# Tuning a minibinder against galectin-5

Galectin-5 belongs to a family of β-galactoside-binding proteins. The site considered here is a surface of β-strands and neighbouring loops, addressed by an 82-residue helical minibinder.

Target sequence: MSSFSTQTPYPNLAVPFFTSIPNGLYPSKSIVISGVVLSDAKRFQINLRCGGDIAFHLNPRFDENAVVRNTQINNSWGPEERSLPGSMPFSRGQRFSVWILCEGHCFKVAVDGQHICEYSHRLMNLPDINTLEVAGDIQLTHVET

Starting binder: NEEVEEARRLIREAMSRITSSPQRRRFDSKLKQLGRAFGYDVSSLEIENEEDALRFLAEIRKNPKALRLLIWFLREFIKRNQ

A model of the two together, with the target as the first chain:
């Protein structure tokens, strides 16, 4: 245990989880999602939404050993991005912390301090990206918008 | 430890780039965000200067994942505040 108190409770964060991103996104904005991957997980997703569209879909797939990124506009998915600089950064049964940093031209994503991707913006009106959704095979322990 | 020394160097560099109170408050807010993500109680934390940031590092370094995220954040902060 650190010298800081661990008094921050893990709120009852039922999955699927939805919350607003006050004032939407802007360059330098960070979103933090922490949780535990279920022991039999197939997939989970983190979505940054703009109305009915998904500006950024981050989708770890244990059944494909991949982390899929994409955007959905009018219920239609664009081309997938799957490249990783190393091995799969999520493991079944393991705790994780995902940091999504919004830059002017892209999202930057780190998992447990390991940079895993940049994702160029496909929907450009950052302030309209104002809803966070988390769904799938995890227990959610911390969310900060 | 190479990561700890890198974090220390990055803290000095990041703090040297802070020239306004709003910028300092945003930096403080981000370090608190990192602390909360790893279960630290940050309610009495206030990063006003380099020494405060180094004290924060002394606690964060006990968790390798937190240390790596701090390094990642510091590098991005420095790039944005060139």
């Amino acid at each position: 245990m650190s010298s800081f108190s661990t008094q921050t409770p893990y709120p009852n964060l039922a999955v699927p989880f939805f919350t607003s991103i006050p004032n939407g996104l802007y360059p330098s904005k960070s979103i933090v999602i922490s949780g535990v991957v279920l022991s039999d997980a197939k997939r989970f997703q983190i979505n940054l939404r703009c109305g009915g569209d998904i500006a950024f879909h981050l989708n770890p797939r244990f059944d494909e050993n991949a982390v899929v990124r994409n955007t959905q506009i009018n219920n239609s998915w664009g081309p997938e991005e799957r490249s990783l600089p190393g091995s799969m950064p999520f493991s079944r049964g393991q705790r994780f912390s995902v940091w999504i940093l919004c830059e002017g031209h892209c999202f930057k994503v780190a998992v447990d301090g390991q940079h895993i991707c940049e994702y160029s913006h496909r929907l450009m009106n950052l302030p309209d990206i104002n809803t966070l959704e988390v769904a799938g095979d995890i227990q959610l322990t911390h969310v900060e918008t | 430890n190479e990561e700890v020394e890198e974090a220390r160097r990055l803290i000095r560099e990041a703090m040297s780039r802070i020239t306004s109170s709003p910028q300092r408050r945003r930096f403080d807010s981000k370090l608190k965000q990192l602390g909360r993500a790893f279960g630290y109680d940050v309610s009495s934390l206030e990063i006003e200067n380099e020494e405060d940031a180094l004290r924060f590092l002394a606690e964060i370094r006990k968790n390798p994942k937190a240390l790596r995220l701090l390094i990642w954040f510091l590098r991005e902060f420095i790039k944005r505040n060139q």

Binder helices 2 and 4 lie across a hydrophobic patch formed by target Val32, Trp99 and Leu101, bordered by charged Glu103, Lys108, Asp112 and Glu144. A script chooses the mutations, and each mutant is built on the running best and compared with it. All structures and binding outcomes here come from computation, not from measurement.

## 1. Gly39→Ser

Q: What does Gly39→Ser do in the binder loop after helix 2?

A: Predicted binding is greatly reduced. Glycine only grazes target Thr6, and the mutant cannot be placed reliably on the target. The loop may need glycine's small size or unusual backbone freedom.

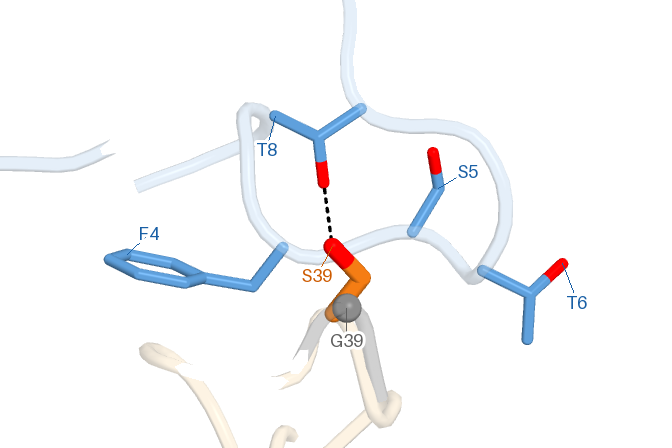
Gly39→Ser near target Phe4, Ser5, Thr6 and Thr8, with the old residue gray, the new one orange and target residues blue. The close-ups each come from a single predicted structure, whose polar contacts are dashed; the text follows the consensus of the predictions, so the two can differ.

## 2. Arg36→Asn

Q: How does Arg36→Asn fare on binder helix 2?

A: It ranks worse. Arginine forms a salt bridge with target Glu144, which short, neutral asparagine cannot reproduce. That loss probably explains why the mutant's docking becomes uncertain.

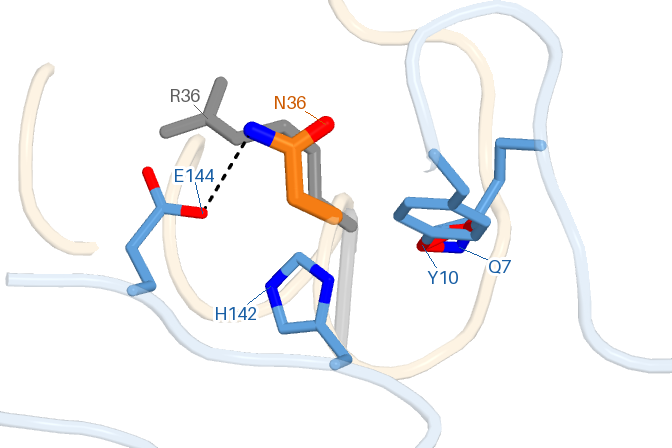
Arg36→Asn beside target Gln7, Tyr10, His142 and Glu144.

## 3. Glu59→Arg

Q: What follows from reversing a charge on binder helix 3 with Glu59→Arg?

A: Predicted binding is essentially unchanged. Neither side chain keeps in contact with the target, so charge here seems to matter little. Glu59 stays.

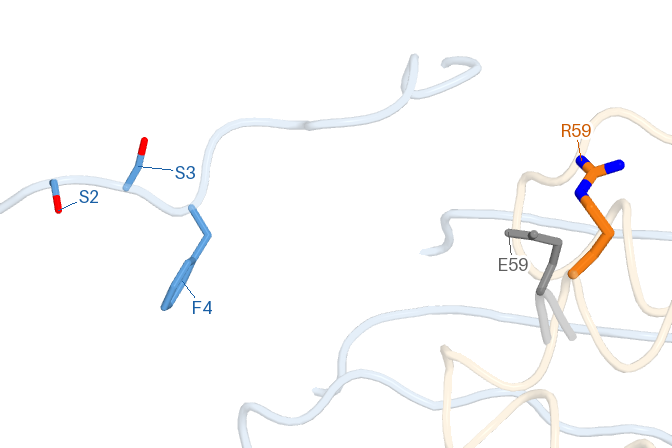
Glu59→Arg with target Ser2, Ser3 and Phe4.

## 4. Arg68→Glu

Q: And the opposite reversal, Arg68→Glu, on binder helix 4?

A: This mutant ranks far worse. Arginine hydrogen-bonds to the backbone of target Asp112 and rests against Gly113; with glutamate, no dependable bound arrangement emerges. Glutamate cannot donate that bond and may be repelled by Asp112.

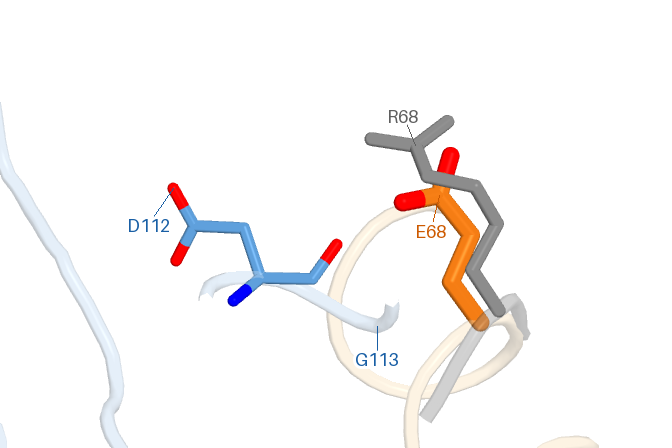
Arg68→Glu next to target Asp112 and Gly113.

## 5. Phe73→Val

Q: What happens when Phe73→Val shrinks a hydrophobic side chain on binder helix 4?

A: Predicted binding is greatly improved, and this becomes the running best. Phenylalanine has no lasting target contact, whereas valine sits against target Trp99. Elsewhere, binder Arg80 trades target Leu101 for Pro27, and binder Leu69 leaves target Asp112. The smaller side chain may let the helix settle better over the tryptophan.

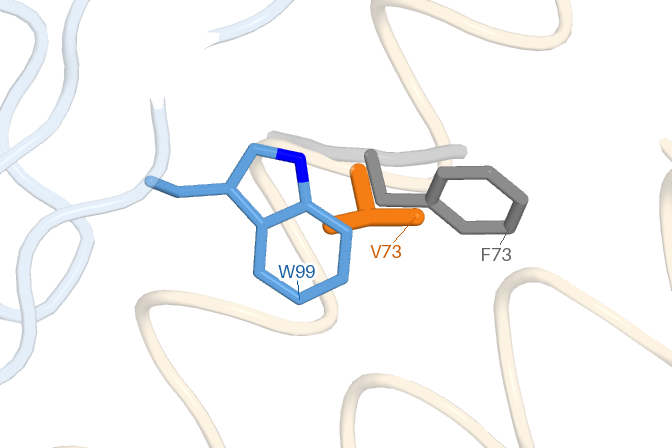
Phe73→Val with target Trp99.

## 6. Glu76→Gln

Q: What is the effect of neutralizing a charge on binder helix 4 with Glu76→Gln?

A: The modelled interface deteriorates. Both residues touch target Leu101, but the salt bridge to target Lys108 becomes a hydrogen bond. Pairing with that lysine apparently outweighs the cost of placing glutamate near target Glu103.

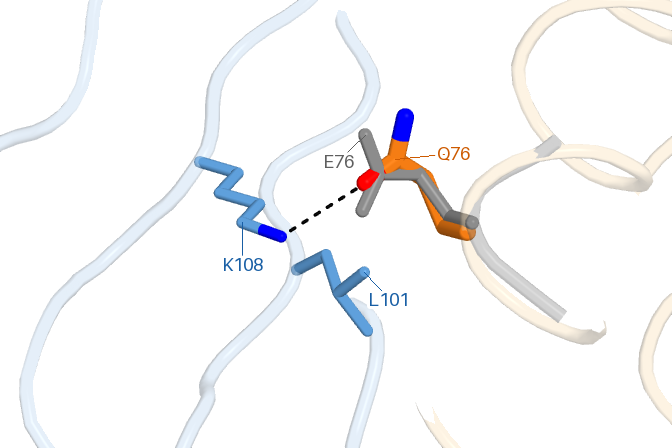
Glu76→Gln beside target Leu101 and Lys108.

## 7. Ala37→Ser

Q: How does adding a hydroxyl with Ala37→Ser play out on binder helix 2?

A: Predicted binding is reduced. Alanine lightly brushes target Val32, Ser34, Ser97 and His142. Serine adds only a faint contact with target Trp99, while binder Arg68 loses its hydrogen bond to target Asp112. The hydroxyl may be partly buried without a partner.

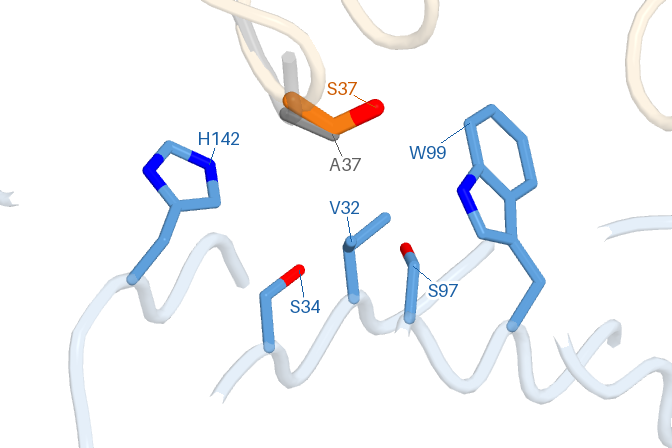
Ala37→Ser among target Val32, Ser34, Ser97, Trp99 and His142.

## 8. Arg68→Ala

Q: What if Arg68→Ala trims this helix 4 side chain to a methyl group?

A: The mutant ranks worse. Alanine scarcely reaches target Asp112 and Gly113, and the hydrogen bond disappears. Binder Leu69 also shifts from target Trp99 to Asp112. With both alanine and glutamate falling behind, arginine's reach and positive charge appear useful.

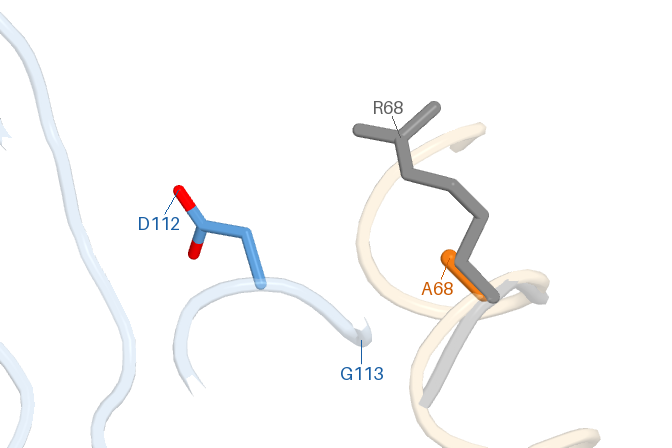
Arg68→Ala near target Asp112 and Gly113.

## 9. Ala37→Ile

Q: What does Ala37→Ile do by adding hydrophobic bulk to binder helix 2?

A: The modelled interface deteriorates sharply. Isoleucine turns alanine's light contacts into packing against target Val32 and Trp99, but binder Gln33 and Arg68 lose their hydrogen bonds to the backbones of target Ser30 and Asp112, respectively. The branched side chain may wedge the binder out of position.

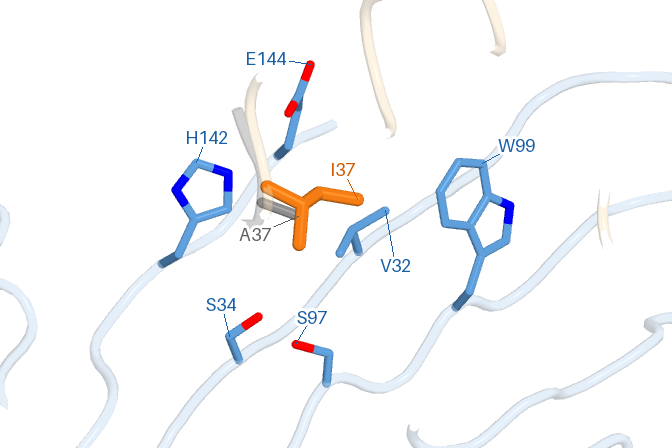
Ala37→Ile among target Val32, Ser34, Ser97, Trp99, His142 and Glu144.

## 10. Gln33→Met

Q: How does Gln33→Met, a nonpolar swap of similar length, fare on binder helix 2?

A: It ranks better and becomes the running best. Glutamine hydrogen-bonds to the backbone of target Ser30 and touches Val32, Trp99 and Glu144. Methionine gives up the bond and lies against Ser30, Trp99 and Glu144. A flexible nonpolar chain is plausibly easier to bury here than an amide.

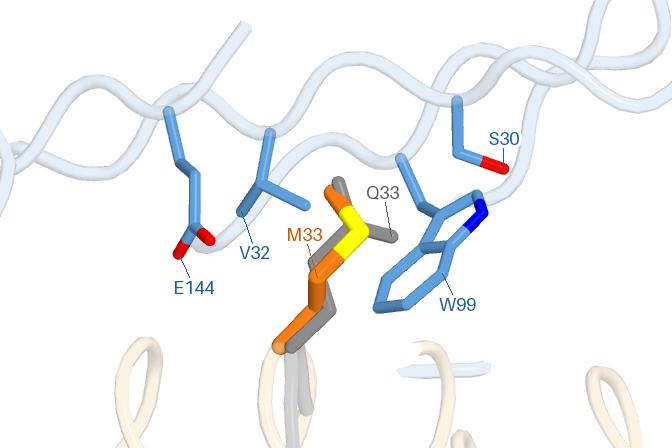
Gln33→Met with target Ser30, Val32, Trp99 and Glu144.

## 11. Met33→Leu

Q: What about a branched side chain at the same position, Met33→Leu?

A: Predicted binding is reduced. Leucine keeps target Trp99 and Glu144 and exchanges Ser30 for Val32, while binder Arg36 and Ala37 gain packing. These contacts do not explain the drop, though unbranched methionine may fit the surface more comfortably.

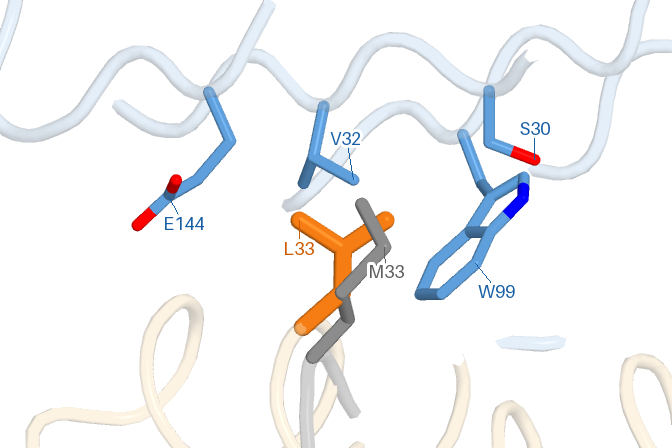
Met33→Leu beside target Ser30, Val32, Trp99 and Glu144.

## 12. Ala37→Arg

Q: What happens when Ala37→Arg puts a long, charged residue on binder helix 2?

A: The mutant ranks far worse. Arginine presses against target Val32, Ser34, Ser97 and His142, which alanine only skims, and hydrogen-bonds to both serines. However, binder Lys65 loses its bond to the backbone of target Arg95. Crowding and charge burial probably cost more than the new contacts return.

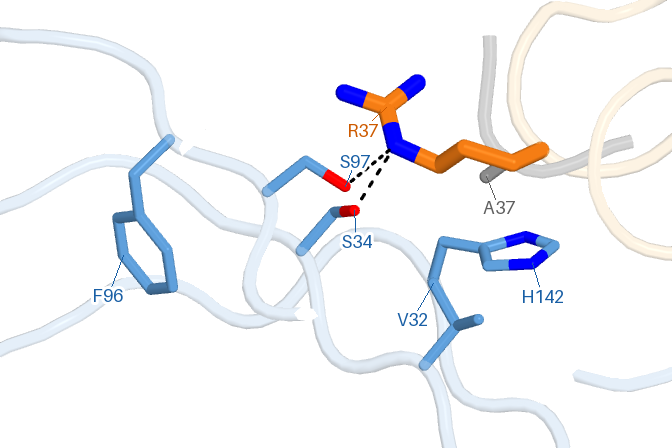
Ala37→Arg among target Val32, Ser34, Phe96, Ser97 and His142.

## 13. Phe27→Leu

Q: What is the effect of Phe27→Leu, earlier in binder helix 2?

A: The ranking is about the same. Neither residue steadily engages the target, and leucine presumably serves the binder's own fold about as well. Phe27 is retained.

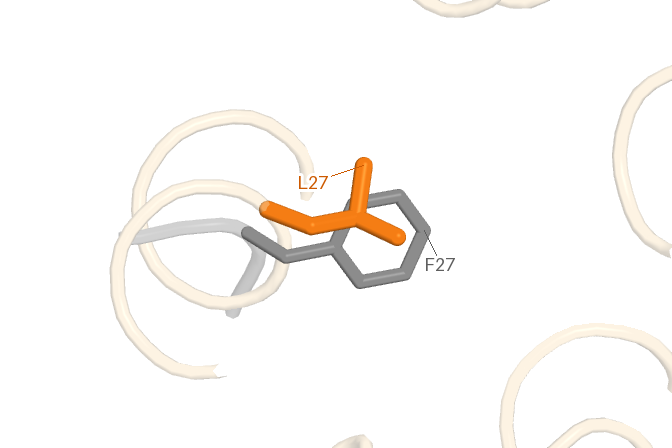
Phe27→Leu, with no target residue near enough to draw.

## 14. Arg36→Glu

Q: How does the charge reversal Arg36→Glu fare on binder helix 2?

A: Predicted binding is strongly reduced. Arginine's salt bridge to target Glu144 is lost, and the complex can no longer be modelled with confidence. Repulsion between the glutamates would explain why this setback is larger than the one with asparagine.

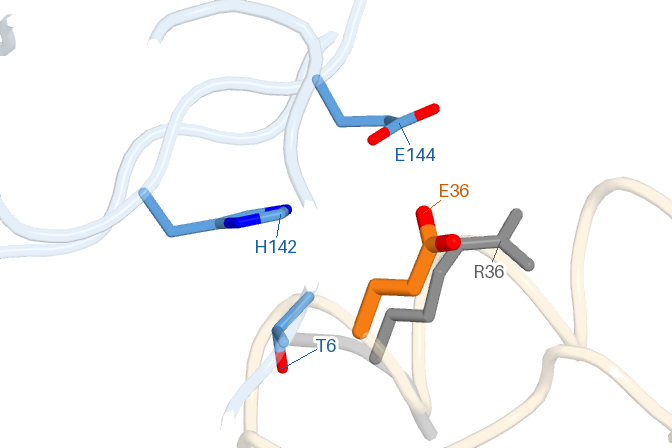
Arg36→Glu near target Thr6, His142 and Glu144.

## 15. Trp72→Leu

Q: What does the aromatic-to-aliphatic swap Trp72→Leu do on binder helix 4?

A: The modelled interface deteriorates badly. Tryptophan spans target Trp99, Leu101, Lys108, Ala110 and His115, and hydrogen-bonds to His115. Leucine reaches only Trp99 and Gly113. Helix 2 gains some contacts, but binder Met33 and Leu34 both lose target Trp99, suggesting that the broad indole ring helps position both helices.

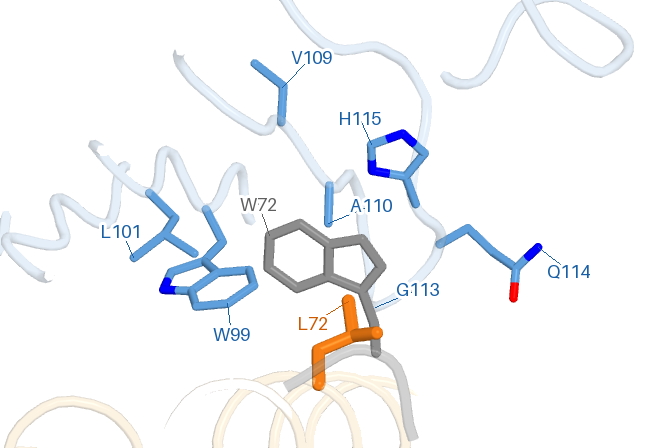
Trp72→Leu with target residues including Trp99, Leu101, Ala110, Gly113 and His115.

## 16. Leu69→Met

Q: What follows when Leu69→Met lengthens a side chain on binder helix 4?

A: Predicted binding is improved, giving a new running best. Methionine keeps leucine's contacts with target Trp99 and Gly113 and extends to Ser97 and Asp112. The wider coverage seems to more than offset binder Arg68 losing its hydrogen bond to the target backbone.

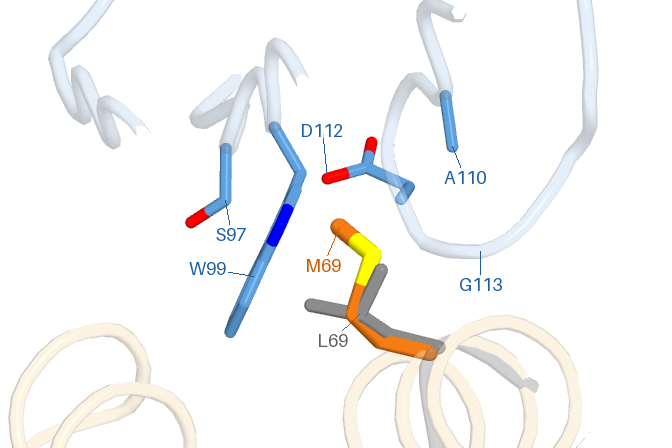
Leu69→Met among target Ser97, Trp99, Ala110, Asp112 and Gly113.

## 17. Lys65→Arg

Q: How does the charge-preserving Lys65→Arg play out on binder helix 4?

A: Predicted binding is about unchanged. Both residues form a salt bridge with target Asp112. Arginine replaces lysine's hydrogen bond to the backbone of target Arg95 with one to Ser97, and leans on Arg95 and Phe96. The shared charge may be what counts, and Lys65 stays.

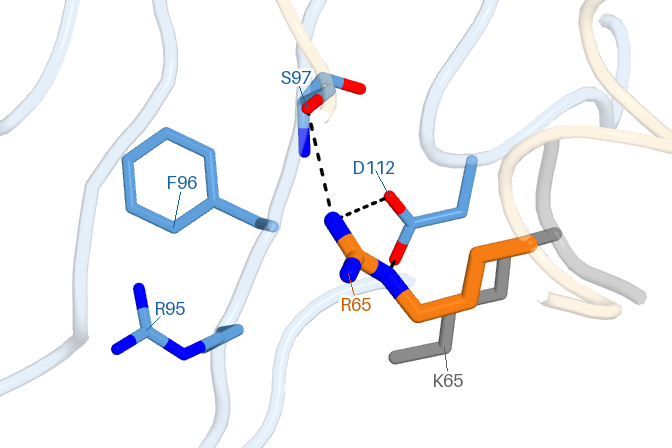
Lys65→Arg beside target Arg95, Phe96, Ser97 and Asp112.

## 18. Arg26→Glu

Q: What does reversing a charge with Arg26→Glu do on binder helix 2?

A: It ranks roughly level with the running best, so Arg26 remains. Arginine has no persistent target contact and glutamate merely grazes target Ser28, probably too little to matter.

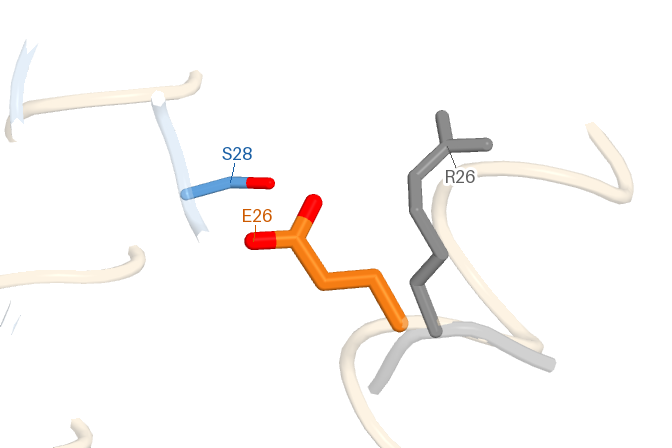
Arg26→Glu near target Ser28.

## 19. Thr19→Val

Q: What happens when Thr19→Val replaces a hydroxyl with a methyl in a binder loop?

A: Predicted binding is effectively unchanged, consistent with neither residue holding a contact with the target. Thr19 is kept.

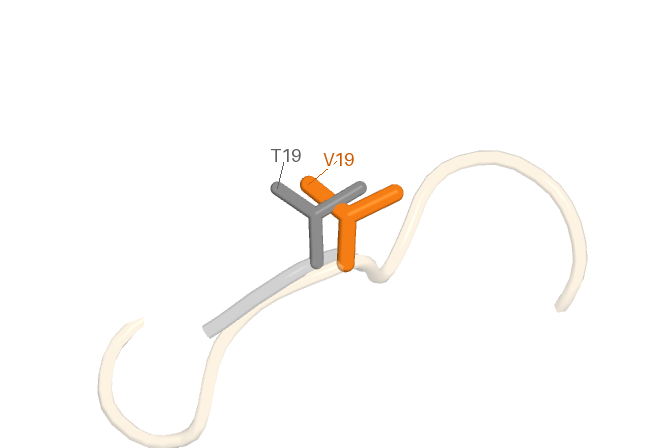
Thr19→Val, with no target residue close enough to show.

## The overall best design

The best design carries Phe73→Val, Gln33→Met and Leu69→Met. It ranks far better than the start, and its interface is predicted with confidence.

Final sequence: NEEVEEARRLIREAMSRITSSPQRRRFDSKLKMLGRAFGYDVSSLEIENEEDALRFLAEIRKNPKALRMLIWVLREFIKRNQ

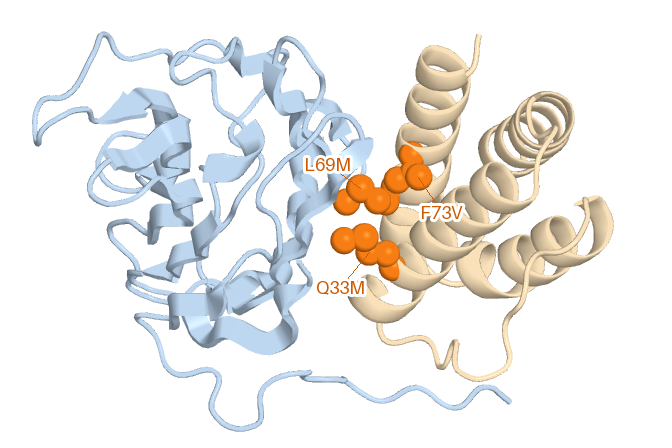
The final complex, with the target pale blue, the binder pale orange and the changed side chains Met33, Met69 and Val73 as orange spheres.

## What galectin-5 wants from a binder

The predictions favor well-fitted hydrophobic side chains around target Trp99, supplied by binder Met33, Leu34, Met69, Trp72 and Val73. Shape matters at each position tested: flexible methionine at 33 and 69, a broad aromatic ring at 72, and compact valine at 73.

Around that core, they favor complementary charges. Binder Arg36 pairs with target Glu144 and binder Glu76 with target Lys108, while lysine or arginine at binder position 65 meets target Asp112. Arginine is also preferred at binder position 68, against target Gly113. Binder Lys30 and Arg80 add polar contacts, although no mutant tests them.

The predictions also favor keeping binder Ala37 and Gly39 small; in the final model, their backbones hydrogen-bond to target Ser34 and Ser5, respectively. The changes to avoid are removing or reversing the charge at 36 or 68, neutralizing 76, shrinking 72, and enlarging 37 or 39. At 37, a bigger side chain reduces predicted binding even when it adds contacts.